Client: What is the target, and where is the site?

Consultant: The target is TusB, a protein from Gammaproteobacteria. The modelled site spans strands, neighbouring loops and parts of helices. All structures and effects on binding here are a model's predictions, presumably reasonable but not measured.

Client: The target sequence is: MLHIIKTVSALEDAMPLCSEQDDILLIEDAVYAANSQHNAFSHLKNRSVFVLESDAQARGIANRISPSLTIVNYSGFVELTAKQDKSLTWD

The starting binder, a 125-residue nanobody, is: QVQLQESGGGLVQAGGSLRLSCTTSDFTIRSADMSWFRQAPGEEREFVGEIRVIGGSTRYADSVKGRFTISRDNAKNTFYLQMNSLKTEDTAVYYCARGRLYSARSYSEELYDPWGQGTQVTVSS

Predicted starting complex, target first:
Amino acid sequence: MLHIIKTVSALEDAMPLCSEQDDILLIEDAVYAANSQHNAFSHLKNRSVFVLESDAQARGIANRISPSLTIVNYSGFVELTAKQDKSLTWD
Amino acid sequence: QVQLQESGGGLVQAGGSLRLSCTTSDFTIRSADMSWFRQAPGEEREFVGEIRVIGGSTRYADSVKGRFTISRDNAKNTFYLQMNSLKTEDTAVYYCARGRLYSARSYSEELYDPWGQGTQVTVSS
Repeated sequence: MLHIIKTVSALEDAMPLCSEQDDILLIEDAVYAANSQHNAFSHLKNRSVFVLESDAQARGIANRISPSLTIVNYSGFVELTAKQDKSLTWD
Repeated sequence: QVQLQESGGGLVQAGGSLRLSCTTSDFTIRSADMSWFRQAPGEEREFVGEIRVIGGSTRYADSVKGRFTISRDNAKNTFYLQMNSLKTEDTAVYYCARGRLYSARSYSEELYDPWGQGTQVTVSS
């Protein structure tokens, strides 16, 4: 299952329902959690996590994304979301 | 800093087989496009093959297609290259590398981070 997370607070709401086999996609303001020094980053350890590059660039934090996460461009984002059987969006 | 570690290289006779391994404790291999490259002395680094996150599809350079197989073991967080029917021209340092999830096919070295340190494969006649 893919969890699409739009805000940092939404990440915290989503985590109780994320299994270890689930994928996490950070977009919009949720990309701030991709910095390893952010308080919310601890939720992402040992998880399958994708970060939309354009949203991180727009927020000036692309160079601060933890190297443990996977960066996706917009076309890869479209493919990732289109090929899931189920996704949940958290706002 | 994230790291990849290759192992399994060595000396093998032509026609033989070898399996390379690539591991990390720094990220989840199933969530990354993973590639093998090789570099012979005096040559540029050459794409060998990849496995993609999306669809789990594999692709191979024409020079190795049908002889090499890429796979991964998610429980061990390990990425493999099975090399069969080895030829002397397969002699090279083999590298694993993590790619970004981009739809367009590009094998430019700047689109991969991290790279492993490399493992030598030598195929004798």

Consultant: Numbering runs sequentially along each chain, with no antibody scheme, and every edit is in the binder. Each step is compared with the working design, the best so far. For now that is the start, which cannot be placed reliably on TusB.

Client: Does R30->E, in CDR1, retain, exceed or fall short of the starting binding?

Consultant: It is predicted to fall short. The edit turns a positive side chain negative, which may suit the target less well. Neither version has a dependable pose, so contacts cannot explain the result. R30 stays.

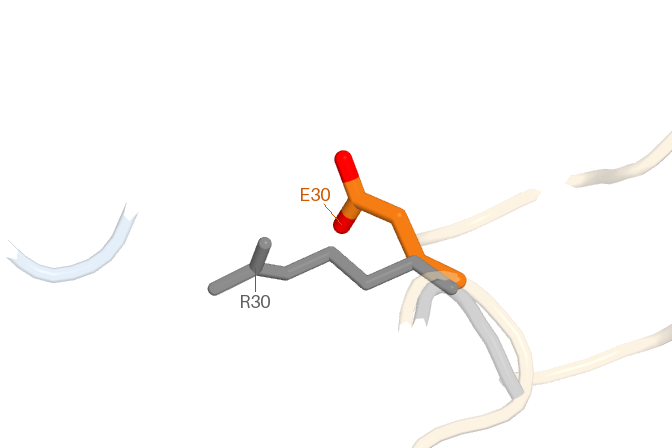
R30->E with the old binder laid onto the new pose, the old side chain gray and the new one orange; target residues, blue in close-ups, are too distant to appear. Dashes in these pictures mark polar contacts in a single prediction; the text counts only contacts that most of the models share.

Client: Is L101->Y, in CDR3, an upgrade for binding?

Consultant: Yes, it's a predicted upgrade, and Y101 joins the working design. The binder now adopts a credible pose, with Y101 resting against target I71. The broad aromatic ring plausibly covers that hydrophobic strand residue better than leucine can, though there are no reliable earlier contacts to compare.

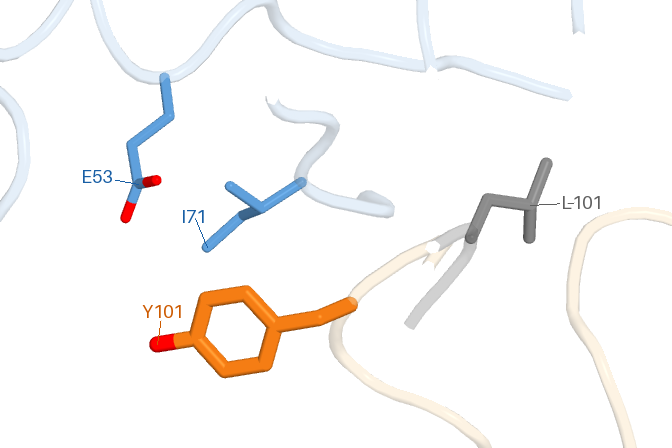
L101->Y with target E53 and I71, the old binder laid onto the new pose.

Client: Does R100->Y, next door, weaken the interaction?

Consultant: Yes, it weakens the modelled interaction. Binder R100 hydrogen-bonds to the backbone of target I65, S66, P67 and L69, lies against P67 and I71, and pairs backbone to backbone with I71. With tyrosine the pose becomes uncertain. Arginine's flexible reach and multiple hydrogen-bond donors probably suit this loop in a way a rigid ring cannot, so R100 stays.

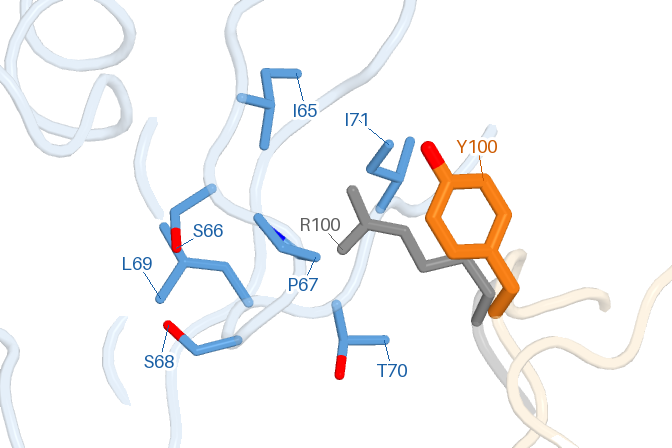
R100->Y beside the target stretch from I65 to I71.

Client: Frankly, is Y102->F, also in CDR3, bad news for binding?

Consultant: No, the prediction is neutral. Both rings contact target F50, G76 and E79, and the backbone bond to I71 persists, while phenylalanine trades V72 for L80. Elsewhere, binder R98 and Y101 gain hydrogen bonds to target L69 and E53 respectively, and binder R100 loses those to target I65 and S66. The hydroxyl looks dispensable, but without a gain the working design keeps Y102.

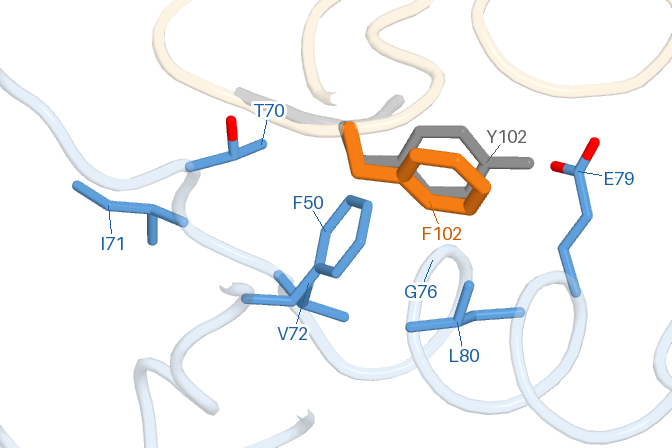
Y102->F among target F50, V72, G76, E79 and L80.

Client: Is the interaction likely to be reinforced by R98->M, at the start of CDR3?

Consultant: No, it is predicted to be severely undermined. Binder R98 donates a hydrogen bond to the backbone of target P67, and the methionine variant has no trustworthy placement. Methionine offers length without charge or side-chain donors, suggesting that arginine's polar tip is what matters. R98 stays.

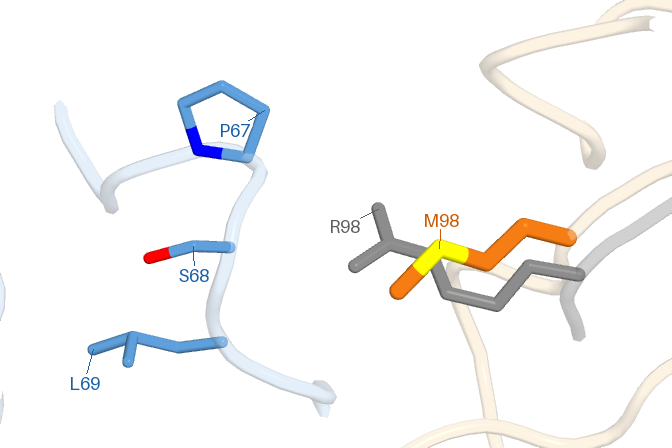
R98->M beside target P67, S68 and L69.

Client: Does Y102->K retain, exceed or fall short of the working design's binding?

Consultant: It falls far short in the prediction and is dropped. Binder Y102 covers target F50, V72, G76 and E79, whereas lysine leaves the binder without a settled pose. Despite the acidic E79, this patch is largely nonpolar, and burying a charge there is probably costly.

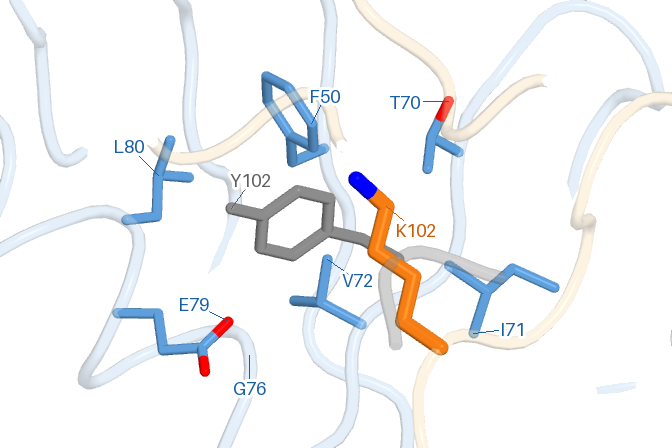
Y102->K among target F50, V72, G76 and E79.

Client: Is Y102->Q an upgrade?

Consultant: No, it's a large predicted downgrade, so Y102 remains. The ring's contacts around target F50 and V72 again give way to an uncertain pose. Glutamine is uncharged, so the patch seems to disfavor a strongly polar side chain even when it is neutral.

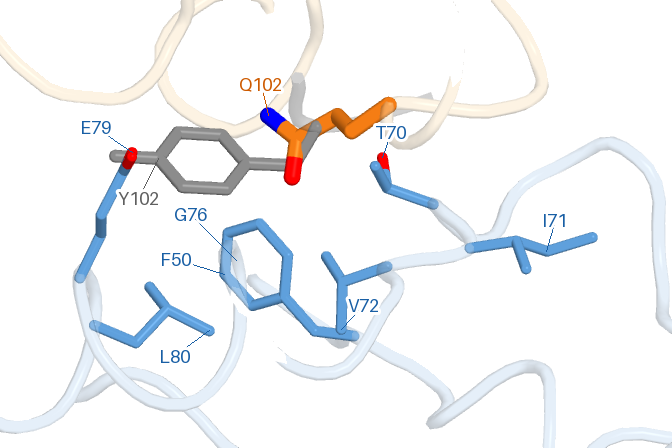
Y102->Q among target F50, V72, G76 and E79.

Client: Does Y102->L weaken the interaction?

Consultant: No, the modelled interaction tightens, and L102 is carried forward with Y101. Leucine keeps the contacts with target F50, V72 and G76 and the backbone bond to I71, exchanging E79 for T70. Binder I54 now meets target E79, and binder V2 and R98 reach target S68, while binder V53 leaves target F50. Taken together, the variants suggest that this position needs a hydrophobic body, and that a compact one seats better than a ring.

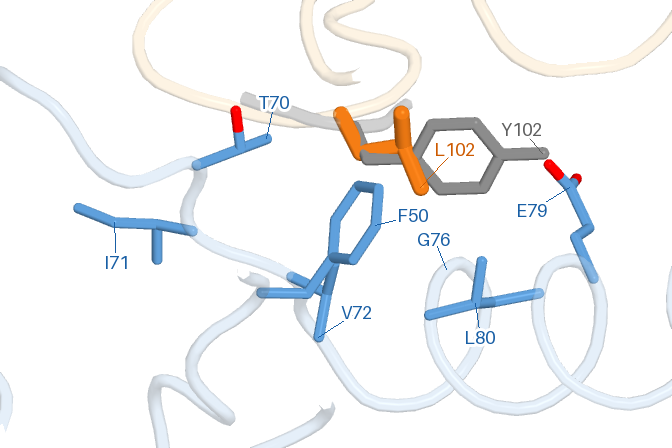
Y102->L among target F50, T70, V72, G76 and E79.

Client: Is S31->Y, in CDR1, bad news for binding?

Consultant: Yes, predicted binding suffers badly. Binder S31 sits against target S48 and bonds through its backbone to target T70. With tyrosine, no convincing pose emerges. The ring may be hard to accommodate where the chains approach so closely, and S31 stays.

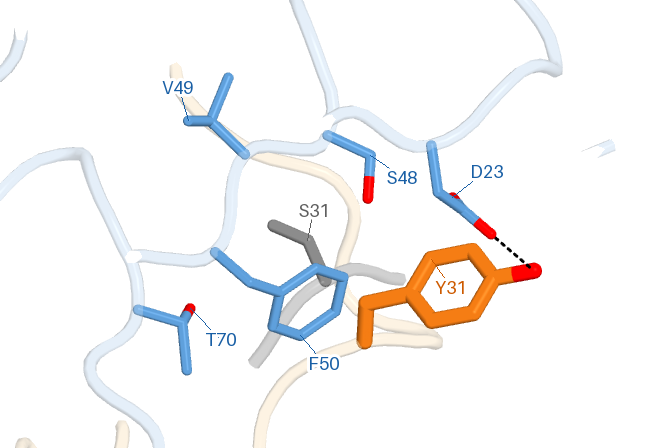
S31->Y near target D23, S48, V49, F50 and T70.

Client: Is the interaction likely to be reinforced by T28->P, in the same loop?

Consultant: Yes, it is predicted to be greatly reinforced, and P28 enters the working design. Threonine touches target S48, while proline lies against target N46 and R47. Binder D113 also gains contact with target P67, though binder L102 loses target F50. Proline restricts the backbone, so it may hold CDR1 in a shape that fits this target loop while supplying a small nonpolar surface.

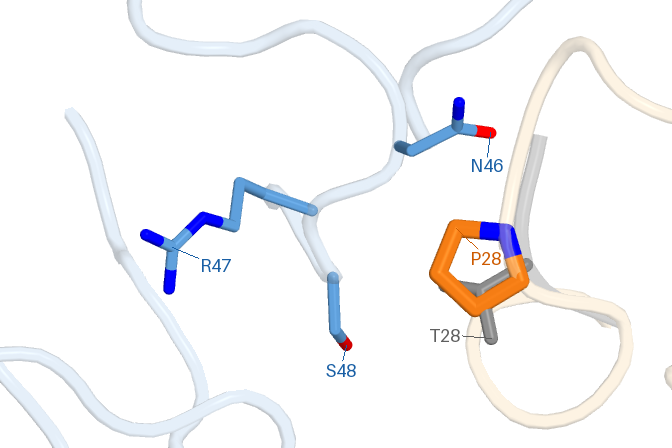
T28->P beside target N46, R47 and S48.

Client: With P28 in place, does S31->Y retain, exceed or fall short of the working design's binding?

Consultant: It is expected to fall short. This time tyrosine has a defined position, against target R47 and S48 and hydrogen-bonded to the E20 backbone. However, the bond to target T70 disappears, binder P28 loses target R47, and binder R30 loses its bonds to the backbone of target E20 and Q21. New contacts from binder I54 to target K83 and binder Y101 to target E53 apparently do not repay that disruption. S31 stays.

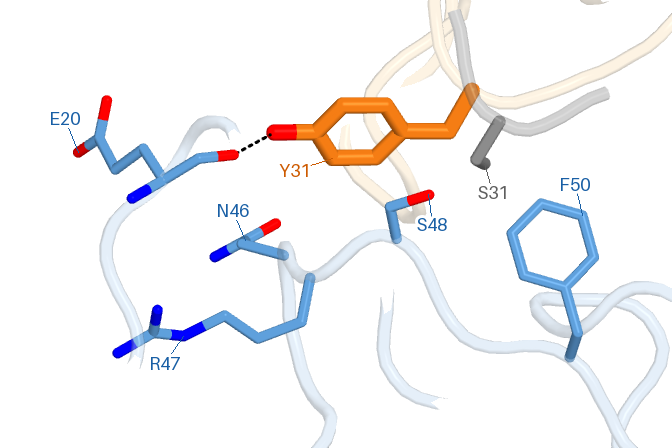
S31->Y near target E20, N46, R47, S48 and F50.

Client: Is S103->Y, in CDR3, an upgrade?

Consultant: No, it's a computed downgrade. Binder S103 only grazes target E79, while tyrosine leans on it fully and binder I54 gains target K83. Meanwhile binder L102 loses target G76. The added bulk may unseat its hydrophobic neighbour in return for less useful contacts, so S103 stays.

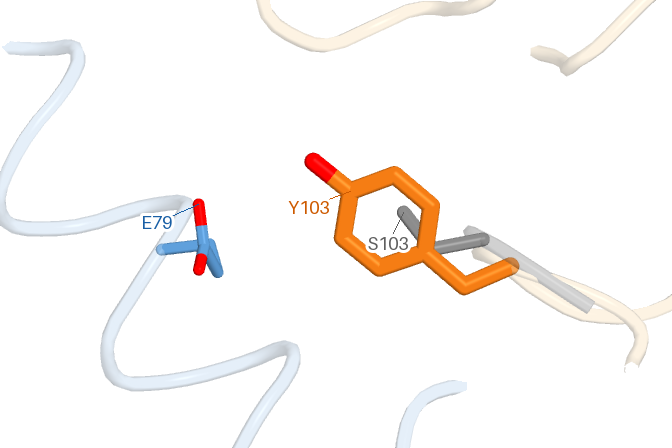
S103->Y beside target E79.

Client: Does P28->D weaken the interaction?

Consultant: Yes, it is predicted to weaken it. Proline's packing against target N46 and R47 gives way to glancing contacts with those residues, E20 and S48. Binder R30 also loses its bond to the target D22 backbone and its salt bridge with D23, although it escapes the like charge of target K83. A looser CDR1, or an acid near target E20, could be responsible. P28 stays.

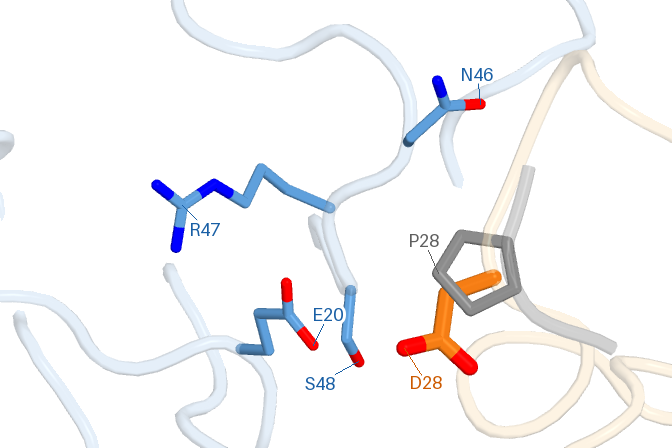
P28->D near target E20, N46, R47 and S48.

Client: Plainly, is D26->N, in CDR1, bad news for binding?

Consultant: Yes, modelled binding suffers, so D26 is kept. Either residue merely brushes target N46 and S68. Elsewhere, binder R98 loses packing against target L69, binder L102 swaps target G76 for F50, binder P28 gains target S48, and binder R30 moves clear of target K83. These mixed shifts give no clear explanation.

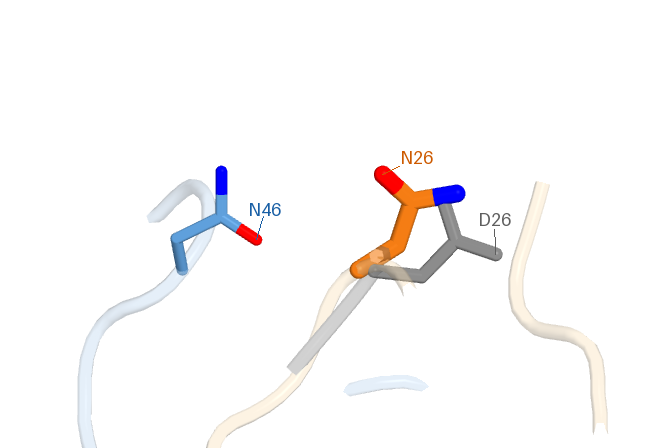
D26->N beside target N46.

Client: Is the interaction likely to be reinforced by D113->I, late in CDR3?

Consultant: No, the prediction leaves it about as it is. Both side chains rest on target P67, while binder R100 shifts its packing from target P67 to I65 and I71. This contact seems to accept either an acid or a hydrophobe, and the working design keeps D113.

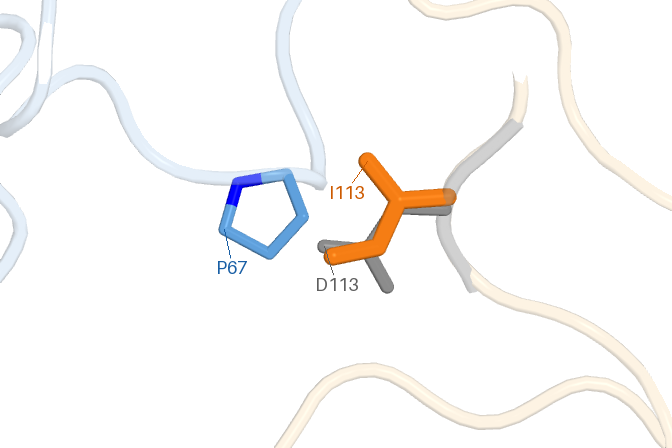
D113->I beside target P67.

Client: Does S103->G retain, exceed or fall short of the working design's binding?

Consultant: Its predicted binding falls far short. Serine's faint touch on target E79 vanishes, binder L102 gains target F50, and binder R30 moves away from target K83. Those contacts don't account for so large a loss. Glycine may make CDR3 too flexible beside its backbone pairing with the target, so S103 stays.

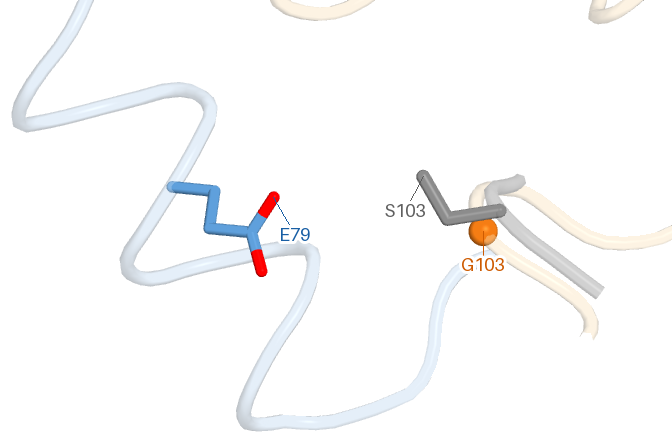
S103->G beside target E79.

Client: Is R100->V an upgrade?

Consultant: No, it's a predicted downgrade, and R100 stays. Valine preserves the backbone pairing with target I71 and packs against that residue, but gives up arginine's hydrogen bonds to target I65 and S66 and its contact with P67. As with tyrosine here, a side chain lacking arginine's reach and donors seems unable to grip the loop.

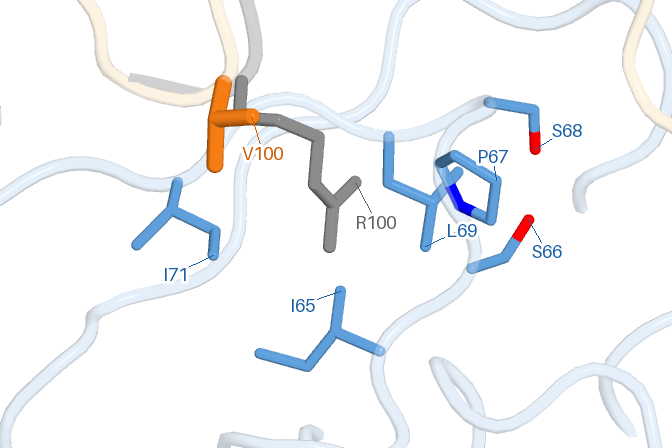
R100->V near target I65, S66, P67 and I71.

Client: Which design comes out best overall?

Consultant: The one carrying T28->P, L101->Y and Y102->L. Its predicted binding is far better than the start's, and its interface is modelled with confidence. Its sequence is: QVQLQESGGGLVQAGGSLRLSCTTSDFPIRSADMSWFRQAPGEEREFVGEIRVIGGSTRYADSVKGRFTISRDNAKNTFYLQMNSLKTEDTAVYYCARGRYLSARSYSEELYDPWGQGTQVTVSS

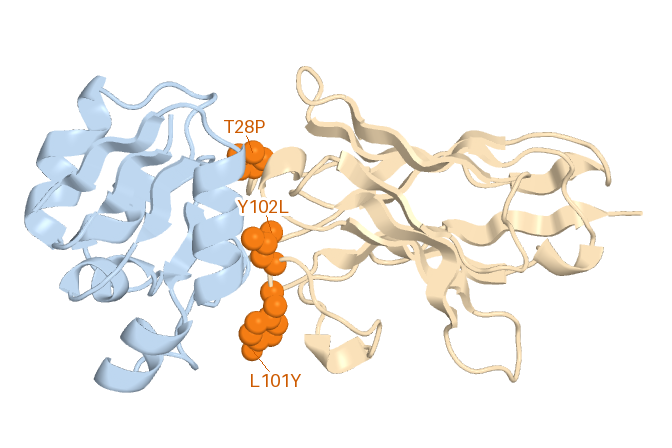
The whole final complex, with the target pale blue, the binder pale orange and the side chains that differ from the start as orange spheres.

Client: So what does this target want from a binder?

Consultant: The predictions favor a CDR3 that pairs its backbone with target I71 through binder positions 100 and 102. Arginines at 98 and 100 supply hydrogen bonds to the target backbone from I65 to L69, and tyrosine at 101 covers target I71. Position 102 does best with a compact hydrophobe, leucine, against target T70, V72, G76 and L80, although aromatic rings are tolerated.

In CDR1, they favor proline at 28 against target N46 and R47, and a small serine at 31 beside target S48 and T70. Arginine at 30 reaches the target backbone from E20 to D22 and forms a salt bridge with D23.

They disfavor lysine or glutamine at binder position 102, acids at 28 or 30, tyrosine at 31 or 103, and trading either CDR3 arginine for the less polar residues tried. Light contact does not make a position free to change: binder D113 tolerates isoleucine, yet asparagine at 26 and especially glycine at 103 lower predicted binding.